# Reading a nanobody interface with Stage VI sporulation protein F

Our starting design is a 121-residue nanobody whose three binding loops, CDR1, CDR2 and CDR3, lie across helices and neighbouring loops of bacterial Stage VI sporulation protein F.

Target: MDIKGKIEEIVERVKADKDFSSKFMSDPVKAVESVIGIDLPDAQINALIDGVKAKLTADKAGDMLGSIKKLF

Starting nanobody: EVQLVESGGGTVQPGGSLRLSCEVSGTTGIIFAMGWDRQAPGKQRELVATIDLFDPPDYADSVKGRFAISRDKDKNTVYLEMNNLKPEDTAVYYCDVRMLDARTMEEHRSWGQGTQVTVSS

Computed backbone of the complex, before any changes:
């Protein structure tokens, strides 16, 4: 288990799971914490959230639906 | 930039104890592993102990049962409690921090300036 794997899991769940995507949009801190299963300092949680958002935007450059862009 | 502030080194007699600490600041990434390396004169740097986000601490065979690593996640501080010190533990000890930039998935590794530990009779 590693932090890269956790980040990738969050990204994939936002893409594939509408309930998780909704939770990520409304409370990204809690959504992230539910996947990583450990406490991180707030600054690190925020850095992780920013990274997930950046990956979602980059992944969608070639095949992104407009609804994902509305998240940002 | 990342800053690592080490403390706790010194000179002790064989069988003695020391506690090293390293406080990490200035990072904008995710600290996913912290630990300690050491380098004795004329030898290569070696990993002594590491602690990461998900797994229990890991130790070099030479220090197992004598050293204990821990972290204070609220302050991004890692500690190394060194007990039953031996002359072969004499080295410069470096704080060793691994960080991830979640935007790029690039990993970065930083070492402190080192703190001297000397075990002599």
């Amino acid at each position: 288990m590693d932090i890269k794997g956790k980040i990738e899991e969050i990204v994939e769940r936002v893409k594939a799971d509408k309930d998780f995507s909704s939770k990520f949009m409304s409370d990204p801190v809690k959504a992230v914490e539910s996947v990583i299963g450990i406490d991180l300092p707030d600054a690190q949680i925020n850095a992780l959230i920013d990274g997930v958002k950046a990956k979602l935007t980059a992944d969608k450059a070639g095949d992104m639906l407009g609804s994902i862009k509305k998240l940002f | 930039e990342v800053q690592l502030v080490e403390s706790g080194g010194g000179t002790v007699q064989p069988g003695g104890s020391l506690r090293l600490s390293c406080e990490v600041s200035g990072t904008t990434g995710i600290i996913f592993a912290m630990g300690w390396d050491r380098q004795a004169p004329g030898k290569q740097r070696e990993l002594v102990a590491t602690i990461d986000l998900f797994d229990p601490p890991d130790y070099a065979d030479s220090v197992k049962g004598r050293f204990a690593i821990s972290r204070d996640k609220d302050k991004n501080t890692v500690y190394l409690e060194m007990n039953n010190l031996k002359p072969e533990d004499t080295a410069v000890y470096y704080c060793d921090v691994r960080m991830l930039d979640a935007r790029t998935m690039e990993e970065h590794r930083s070492w402190g300036q080192g703190t001297q530990v000397t075990v002599s009779s």

Numbering runs sequentially along each chain, with no antibody scheme. All structures and binding effects here are computed, so treat them as plausible estimates rather than measurements.

The target's I3 is a hydrophobic hub, touched by the binder's I30, F32, L53, F54 and L100. The binder's I31 backbone and framework N76 hydrogen-bond to target Q44. In CDR3, L100, M105 and E107 gather around target K4, with E107 forming a salt bridge. Every mutation below is in the binder.

## G to R at position 29, I to F at 30, F to G at 32

Q: How does this CDR1 mutant stack up against the starting design on predicted binding?

A: Ahead of it, and it becomes the best design so far. F30 keeps the old contacts with target I3 and L48 and adds L40 and Q44. R29 only grazes the target, while G32 gives up packing on target I3. Elsewhere, binder R103 gains target D50, L53 and L100 leave target I3, and N76 loses its hydrogen bond. The larger ring plausibly fills a hydrophobic hollow, but the three mutations arrive together and share the credit.

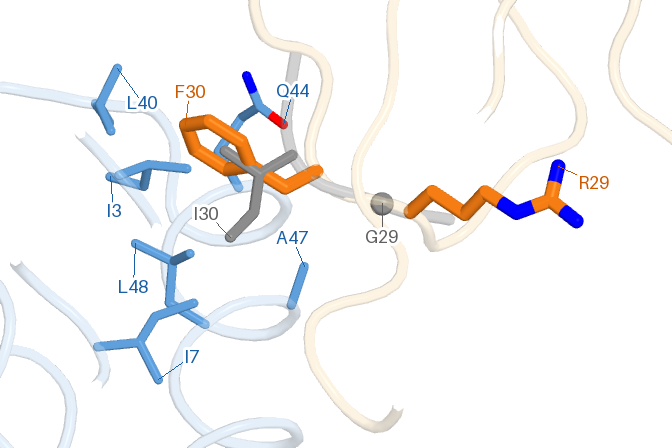
Positions 30 (I to F) and 29 (G to R) near target I3, L40, Q44 and L48, with old side chains gray, new ones orange and target residues blue. These views use one predicted model apiece and draw its polar contacts as dashes; the text follows the consensus of the predictions, so the two can differ.

## T to K at position 28

Q: In what direction, if any, would this CDR1 mutation move predicted binding?

A: It stays about level, so we keep T28. Both side chains merely brush target A47, suggesting a peripheral position. Binder R103 trades target D50 for G51 and M105 picks up target E8, to little net effect.

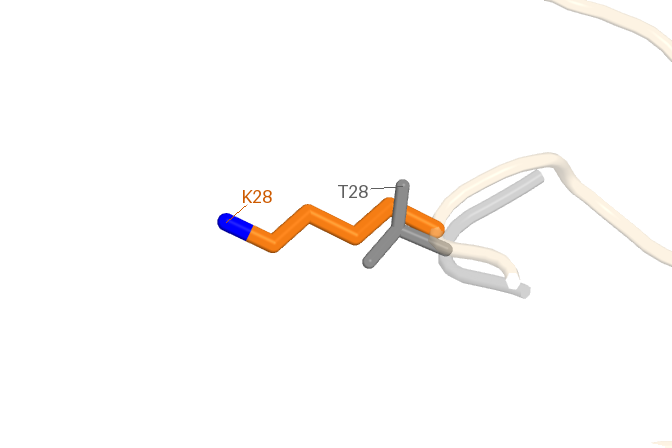
T to K at position 28, with no target residue close enough to draw.

## G to K at position 32, R to L at 103, E to L at 107

Q: Is predicted binding preserved in this CDR1 and CDR3 mutant?

A: No, it falls sharply, and the mutant has no reliable placement. G32 only skims target M1, but R103 lies against target D50 and A54, and E107 pairs with target K4. Leucine cannot complement either charge, which may matter, although K32 could also contribute.

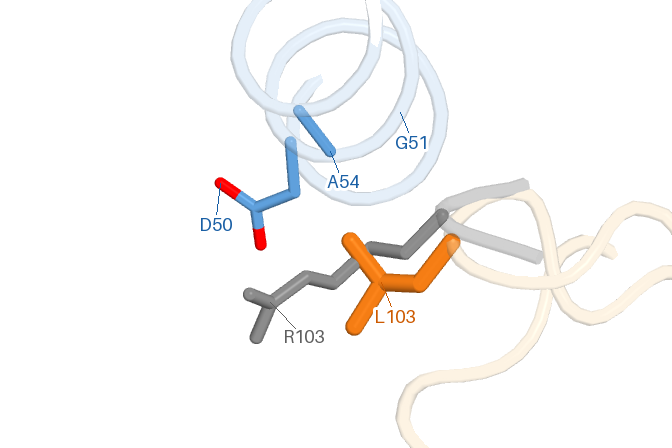
R to L at position 103, beside target D50, G51 and A54.

## L to T at position 100

Q: Relative to the best design so far, is this CDR3 mutant a tighter or a looser binder in the prediction?

A: Much looser, with no dependable pose. L100 rests on target K4, whose long hydrocarbon stem suits a greasy partner. Threonine is probably too short and polar to replace it.

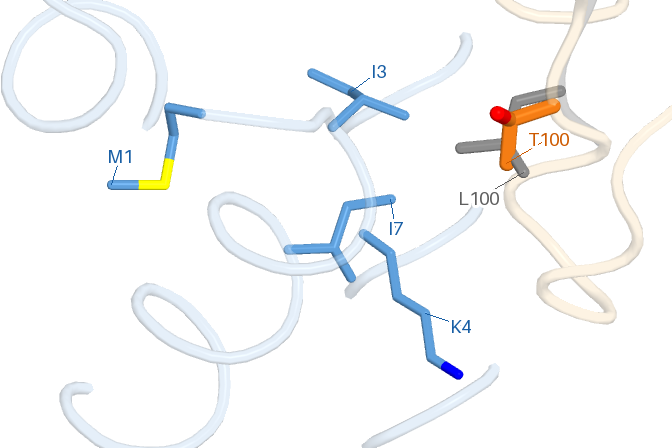
L to T at position 100, near target I3, K4 and I7.

## F to S at position 54

Q: How does this CDR2 mutant compare with the best design so far on modelled binding?

A: It comes out ahead, and we carry S54 forward. The ring's packing on target I38 disappears, and serine just touches target M1. Meanwhile, binder D52 gains a hydrogen bond to the backbone of target M1. Removing bulk may let the loop settle into that bond.

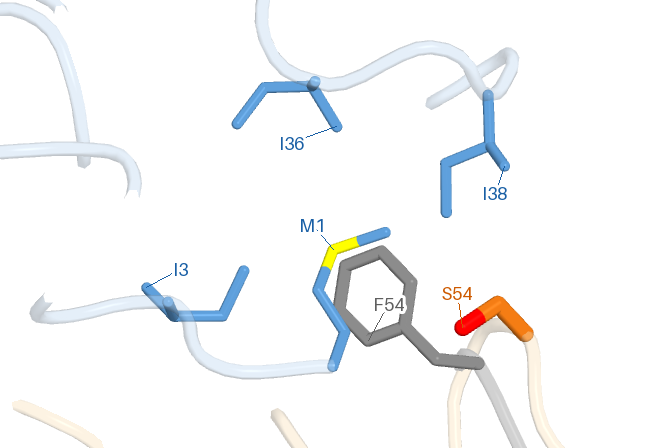
F to S at position 54, near target M1, I3 and I38.

## L to F at position 100

Q: Which way, if any, is this CDR3 mutation expected to move binding?

A: Downward, so L100 stays. Leucine now packs against target I3 and K4, and phenylalanine adds I7. However, binder M105 loses its backbone hydrogen bond to target K4, and E107 loses its packing and salt bridge there. The ring seems to win its own contact at its neighbours' expense.

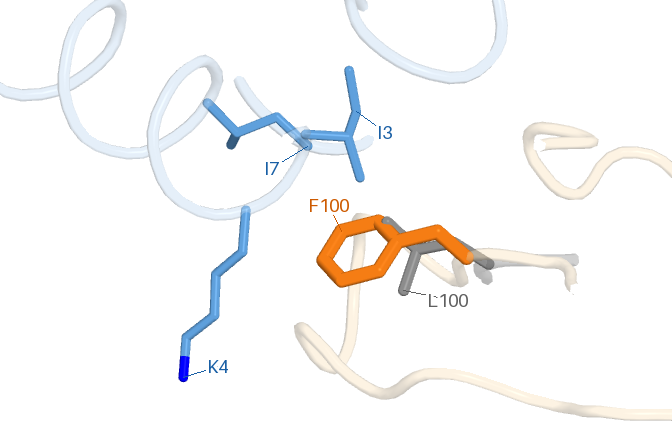
L to F at position 100, beside target I3, K4 and I7.

## I to T at position 31, D to W at 52, L to P at 53

Q: Does modelled binding hold up in this CDR1 and CDR2 mutant?

A: No, it is greatly reduced, and the pose is uncertain. The mutations strike I31, whose backbone bonds to target Q44; D52, which bonds to target M1; and L53, which covers target I38 and L40. Tryptophan lacks the carboxylate and proline constrains the backbone, but we cannot apportion the damage.

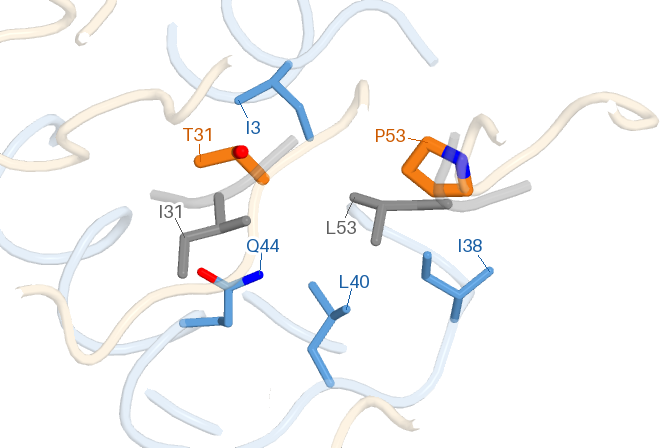
Positions 31 (I to T) and 53 (L to P), overlaid on the earlier design's pose near target I38, L40 and Q44.

## L to F at position 53

Q: Would we predict tighter or looser binding for this CDR2 mutant than for the best design so far?

A: Far looser. Phenylalanine keeps leucine's contacts with target I38 and L40 and even adds M1, so the contacts do not explain the drop. Perhaps a flat ring fits here less comfortably than a branched chain.

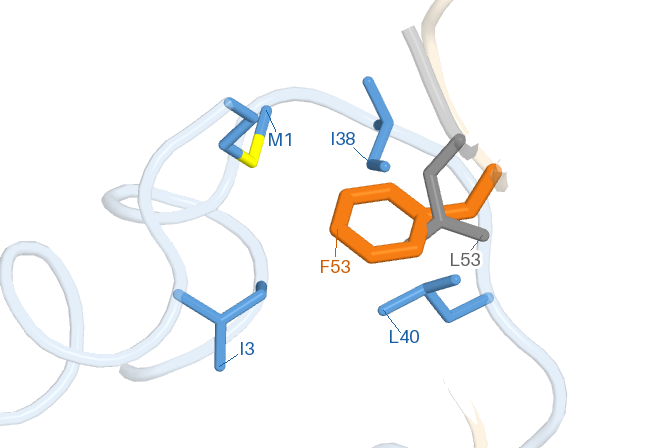
L to F at position 53, near target M1, I38 and L40.

## T to K at position 28, with S54 in place

Q: Where does this CDR1 mutant stand on predicted binding against the best design so far?

A: Roughly level, and T28 remains. Lysine, like threonine, only grazes target A47, so its charge apparently finds nothing useful to do.

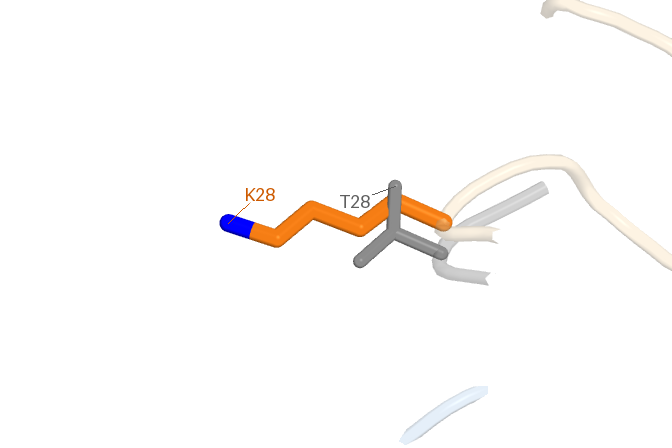
T to K at position 28, with no target residue within drawing range.

## T to I at position 28, F to L at 30, D to V at 55

Q: In what direction, if any, do these CDR1 and CDR2 mutations shift computed binding?

A: Steeply downward, leaving no trustworthy pose. T28 and D55 make only glancing contacts, with target A47 and M1 respectively, whereas F30 nestles among target I3, L40, Q44 and L48. Losing that ring is the natural suspect, though it is not isolated here.

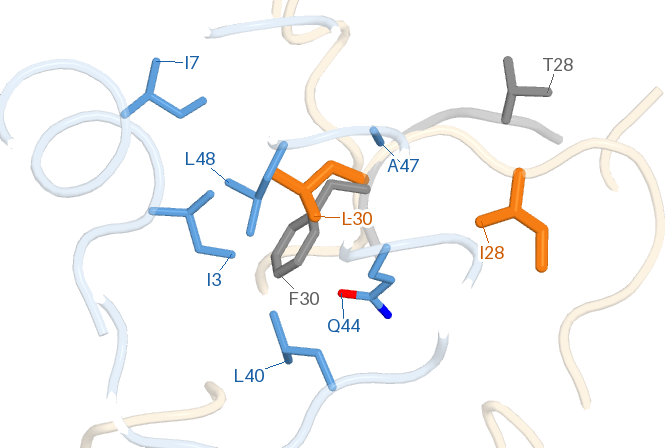
Positions 30 (F to L) and 28 (T to I), near target I3, L40, Q44 and L48.

## F to I at position 30

Q: Is predicted binding preserved when CDR1 regains this starting residue?

A: No, it drops heavily, and the mutant cannot be placed with confidence. This single mutation shows that the present design depends on F30. Isoleucine is also hydrophobic, but presumably too small to span target I3, L40, Q44 and L48 as the ring does.

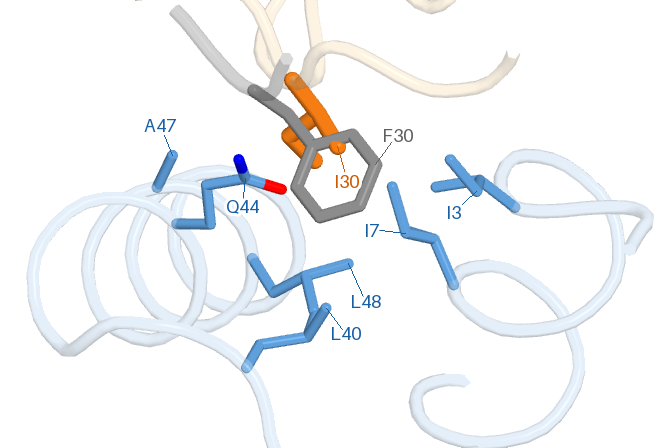
F to I at position 30, among target I3, L40, Q44 and L48.

## S to A at position 54, D to P at 55, R to N at 103

Q: Is this CDR2 and CDR3 mutant modelled as tighter or looser than the best design so far?

A: Much looser. Positions 54 and 55 lose their light touch on target M1, and binder L53 slips off target L40. N103 keeps target A54 but not D50. A reshaped CDR2 and the missing positive charge could both contribute.

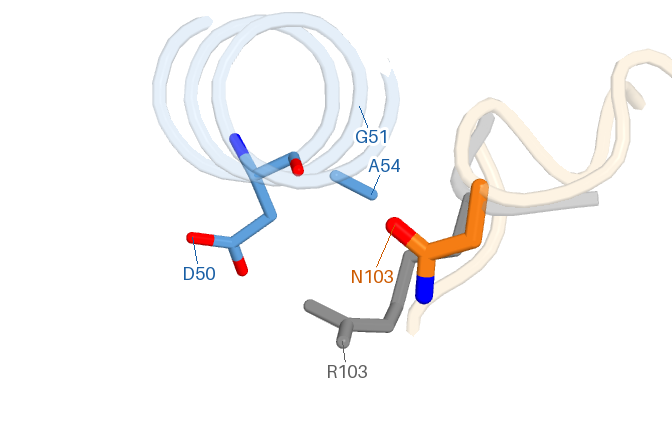
R to N at position 103, near target D50, G51 and A54.

## L to T at position 53, S to G at 54, R to L at 103

Q: How does this CDR2 and CDR3 mutant stack up against the best design so far on expected binding?

A: Behind it. T53 gains a backbone-to-backbone hydrogen bond with target M1 but gives up packing on target I38 and L40, and binder D52 loses its own bond to M1. G54 skims target M1 and I38, while L103 keeps target D50 but not A54. The new bond apparently cannot repay these losses.

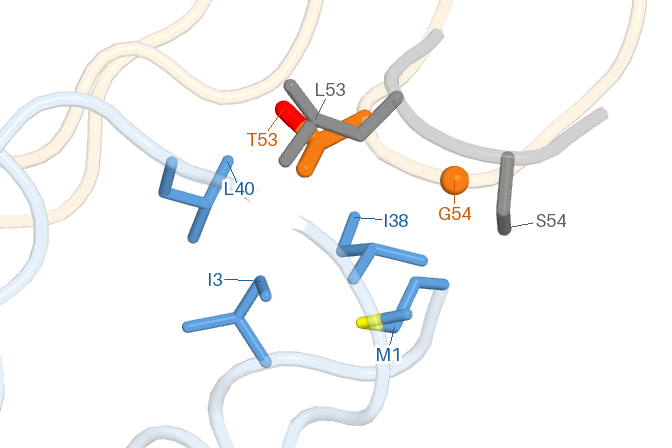
Positions 53 (L to T) and 54 (S to G), near target M1, I38 and L40.

## T to S at position 28, D to S at 52, S to R at 54

Q: Which way, if any, would these CDR1 and CDR2 mutations move predicted binding?

A: Far downward. S28 still brushes target A47, and R54 looks productive, packing against target M1 and I38 and bonding to the backbone of target I36. Yet S52 holds no lasting contact where aspartate bonded to target M1. That loss, or renewed bulk at 54, may outweigh the gains.

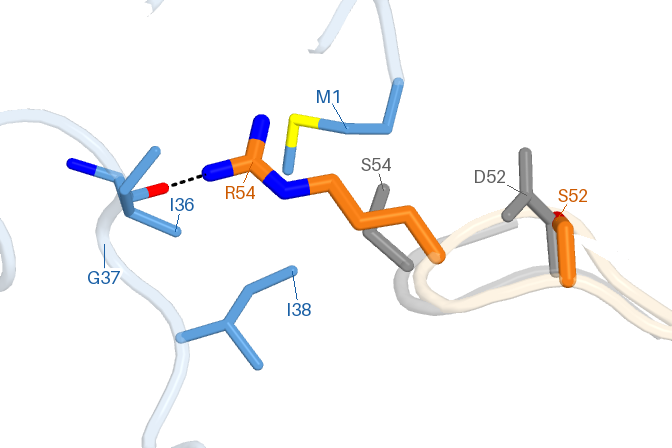
Positions 54 (S to R) and 52 (D to S), near target M1, I36 and I38.

## T to M at position 28, D to F at 52, E to T at 107

Q: Does computed binding survive in this mutant, which alters all three loops?

A: It is severely reduced, with no convincing pose. Position 28 is peripheral, but phenylalanine cannot make D52's hydrogen bond to target M1, and threonine cannot make E107's salt bridge to target K4. Either loss could be responsible.

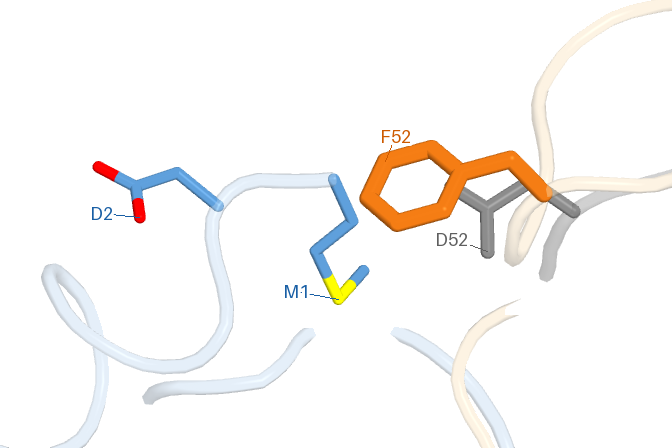
D to F at position 52, overlaid on the earlier design's pose near target M1 and D2.

## T to L at position 28, F to W at 30, D to W at 52

Q: Against the best design so far, is this CDR1 and CDR2 mutant predicted to bind more tightly or more loosely?

A: Far more loosely, and its placement is unresolved. Tryptophan may overfill F30's space between target I3 and L48, but the carboxylate that bonds to target M1 is also gone, and position 28 changes too. We therefore cannot judge W30 alone.

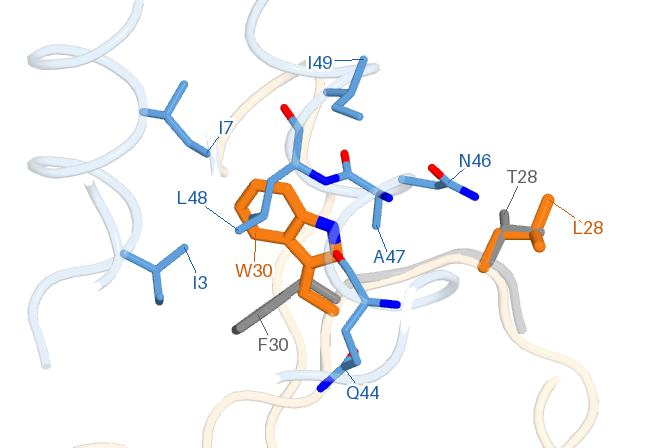
Positions 30 (F to W) and 28 (T to L), overlaid on the earlier design's pose near target I3, Q44, A47 and L48.

## T to V at position 104

Q: How does this CDR3 mutant rank against the best design so far on predicted binding?

A: Ahead, and V104 is carried forward. Neither residue touches the target consistently, so contacts offer no explanation. Swapping a hydroxyl for a methyl might influence the loop's shape, but that is conjecture.

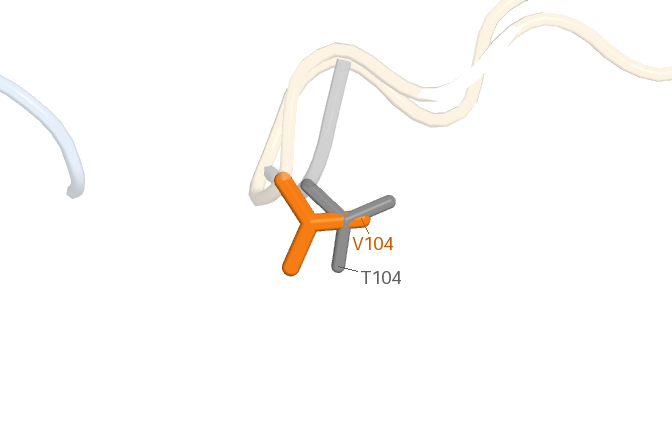
T to V at position 104, with no target residue near enough to show.

## A to L at position 102

Q: In what direction, if any, should this CDR3 mutation move modelled binding?

A: Sharply downward. Alanine lightly touches target I7, A47 and G51, whereas leucine presses against target I3 and L48. Binder L100 then loses target K4, R103 loses target D50, and M105 loses its backbone bond to K4. The larger side chain seems to wedge the loop away.

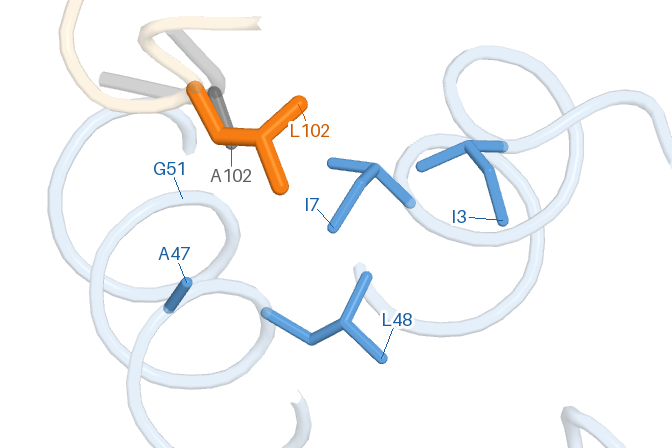
A to L at position 102, among target I3, I7, A47, L48 and G51.

## R to Y at position 29, F to A at 30, A to Y at 102

Q: Is expected binding preserved in this CDR1 and CDR3 mutant?

A: No, it falls a long way, and no reliable pose emerges. R29 only grazes target Q44 and A47. The likelier causes are removing F30's ring from the hydrophobic patch and putting tyrosine into A102's narrow space, though neither is isolated here.

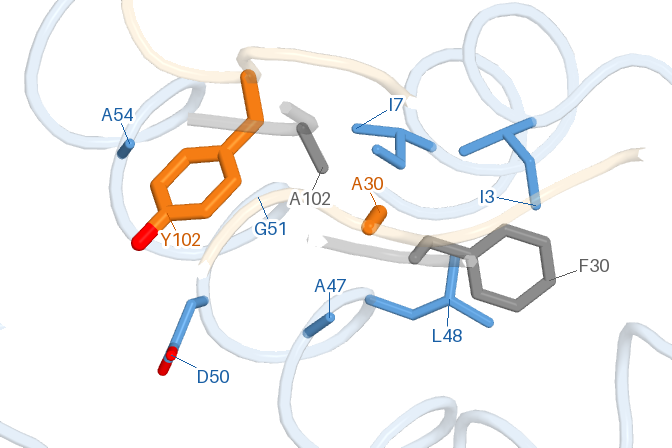
Positions 30 (F to A) and 102 (A to Y), near target I3, I7, L48 and G51.

## What the target wants from a binder

The best design overall carries R29, F30, G32, S54 and V104. It is predicted to bind far better than the start, with a confidently modelled interface.

Final nanobody: EVQLVESGGGTVQPGGSLRLSCEVSGTTRFIGAMGWDRQAPGKQRELVATIDLSDPPDYADSVKGRFAISRDKDKNTVYLEMNNLKPEDTAVYYCDVRMLDARVMEEHRSWGQGTQVTVSS

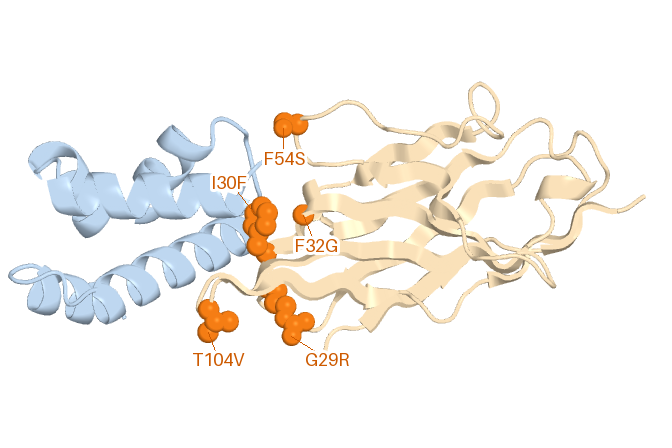
The whole final complex, with the target pale blue, the binder pale orange and side chains that differ from the start as orange spheres.

The predictions favor hydrophobic side chains of well-matched size: phenylalanine at binder position 30 against target I3, L40, Q44 and L48, leucine at 53 against target I38 and L40, and leucine at 100 against target I3 and K4.

Around that core, the favored design grips target K4 through E107's salt bridge and M105's packing and backbone hydrogen bond, and rests R103 on target D50. Further hydrogen bonds join binder I31's backbone to target Q44, D52 to the backbone of target M1, and framework K73 to the backbone of target D39. D52, R103 and E107 are changed only alongside other mutations, so their individual importance is less certain.

The predictions also favor serine over phenylalanine at 54, a small alanine at 102 and valine at 104, while 28 accepts threonine or lysine. They argue against shrinking 30, putting threonine at 100, placing rings at 53 or 100, and enlarging 102, where extra contact appears to cost the neighbours their hold on the target.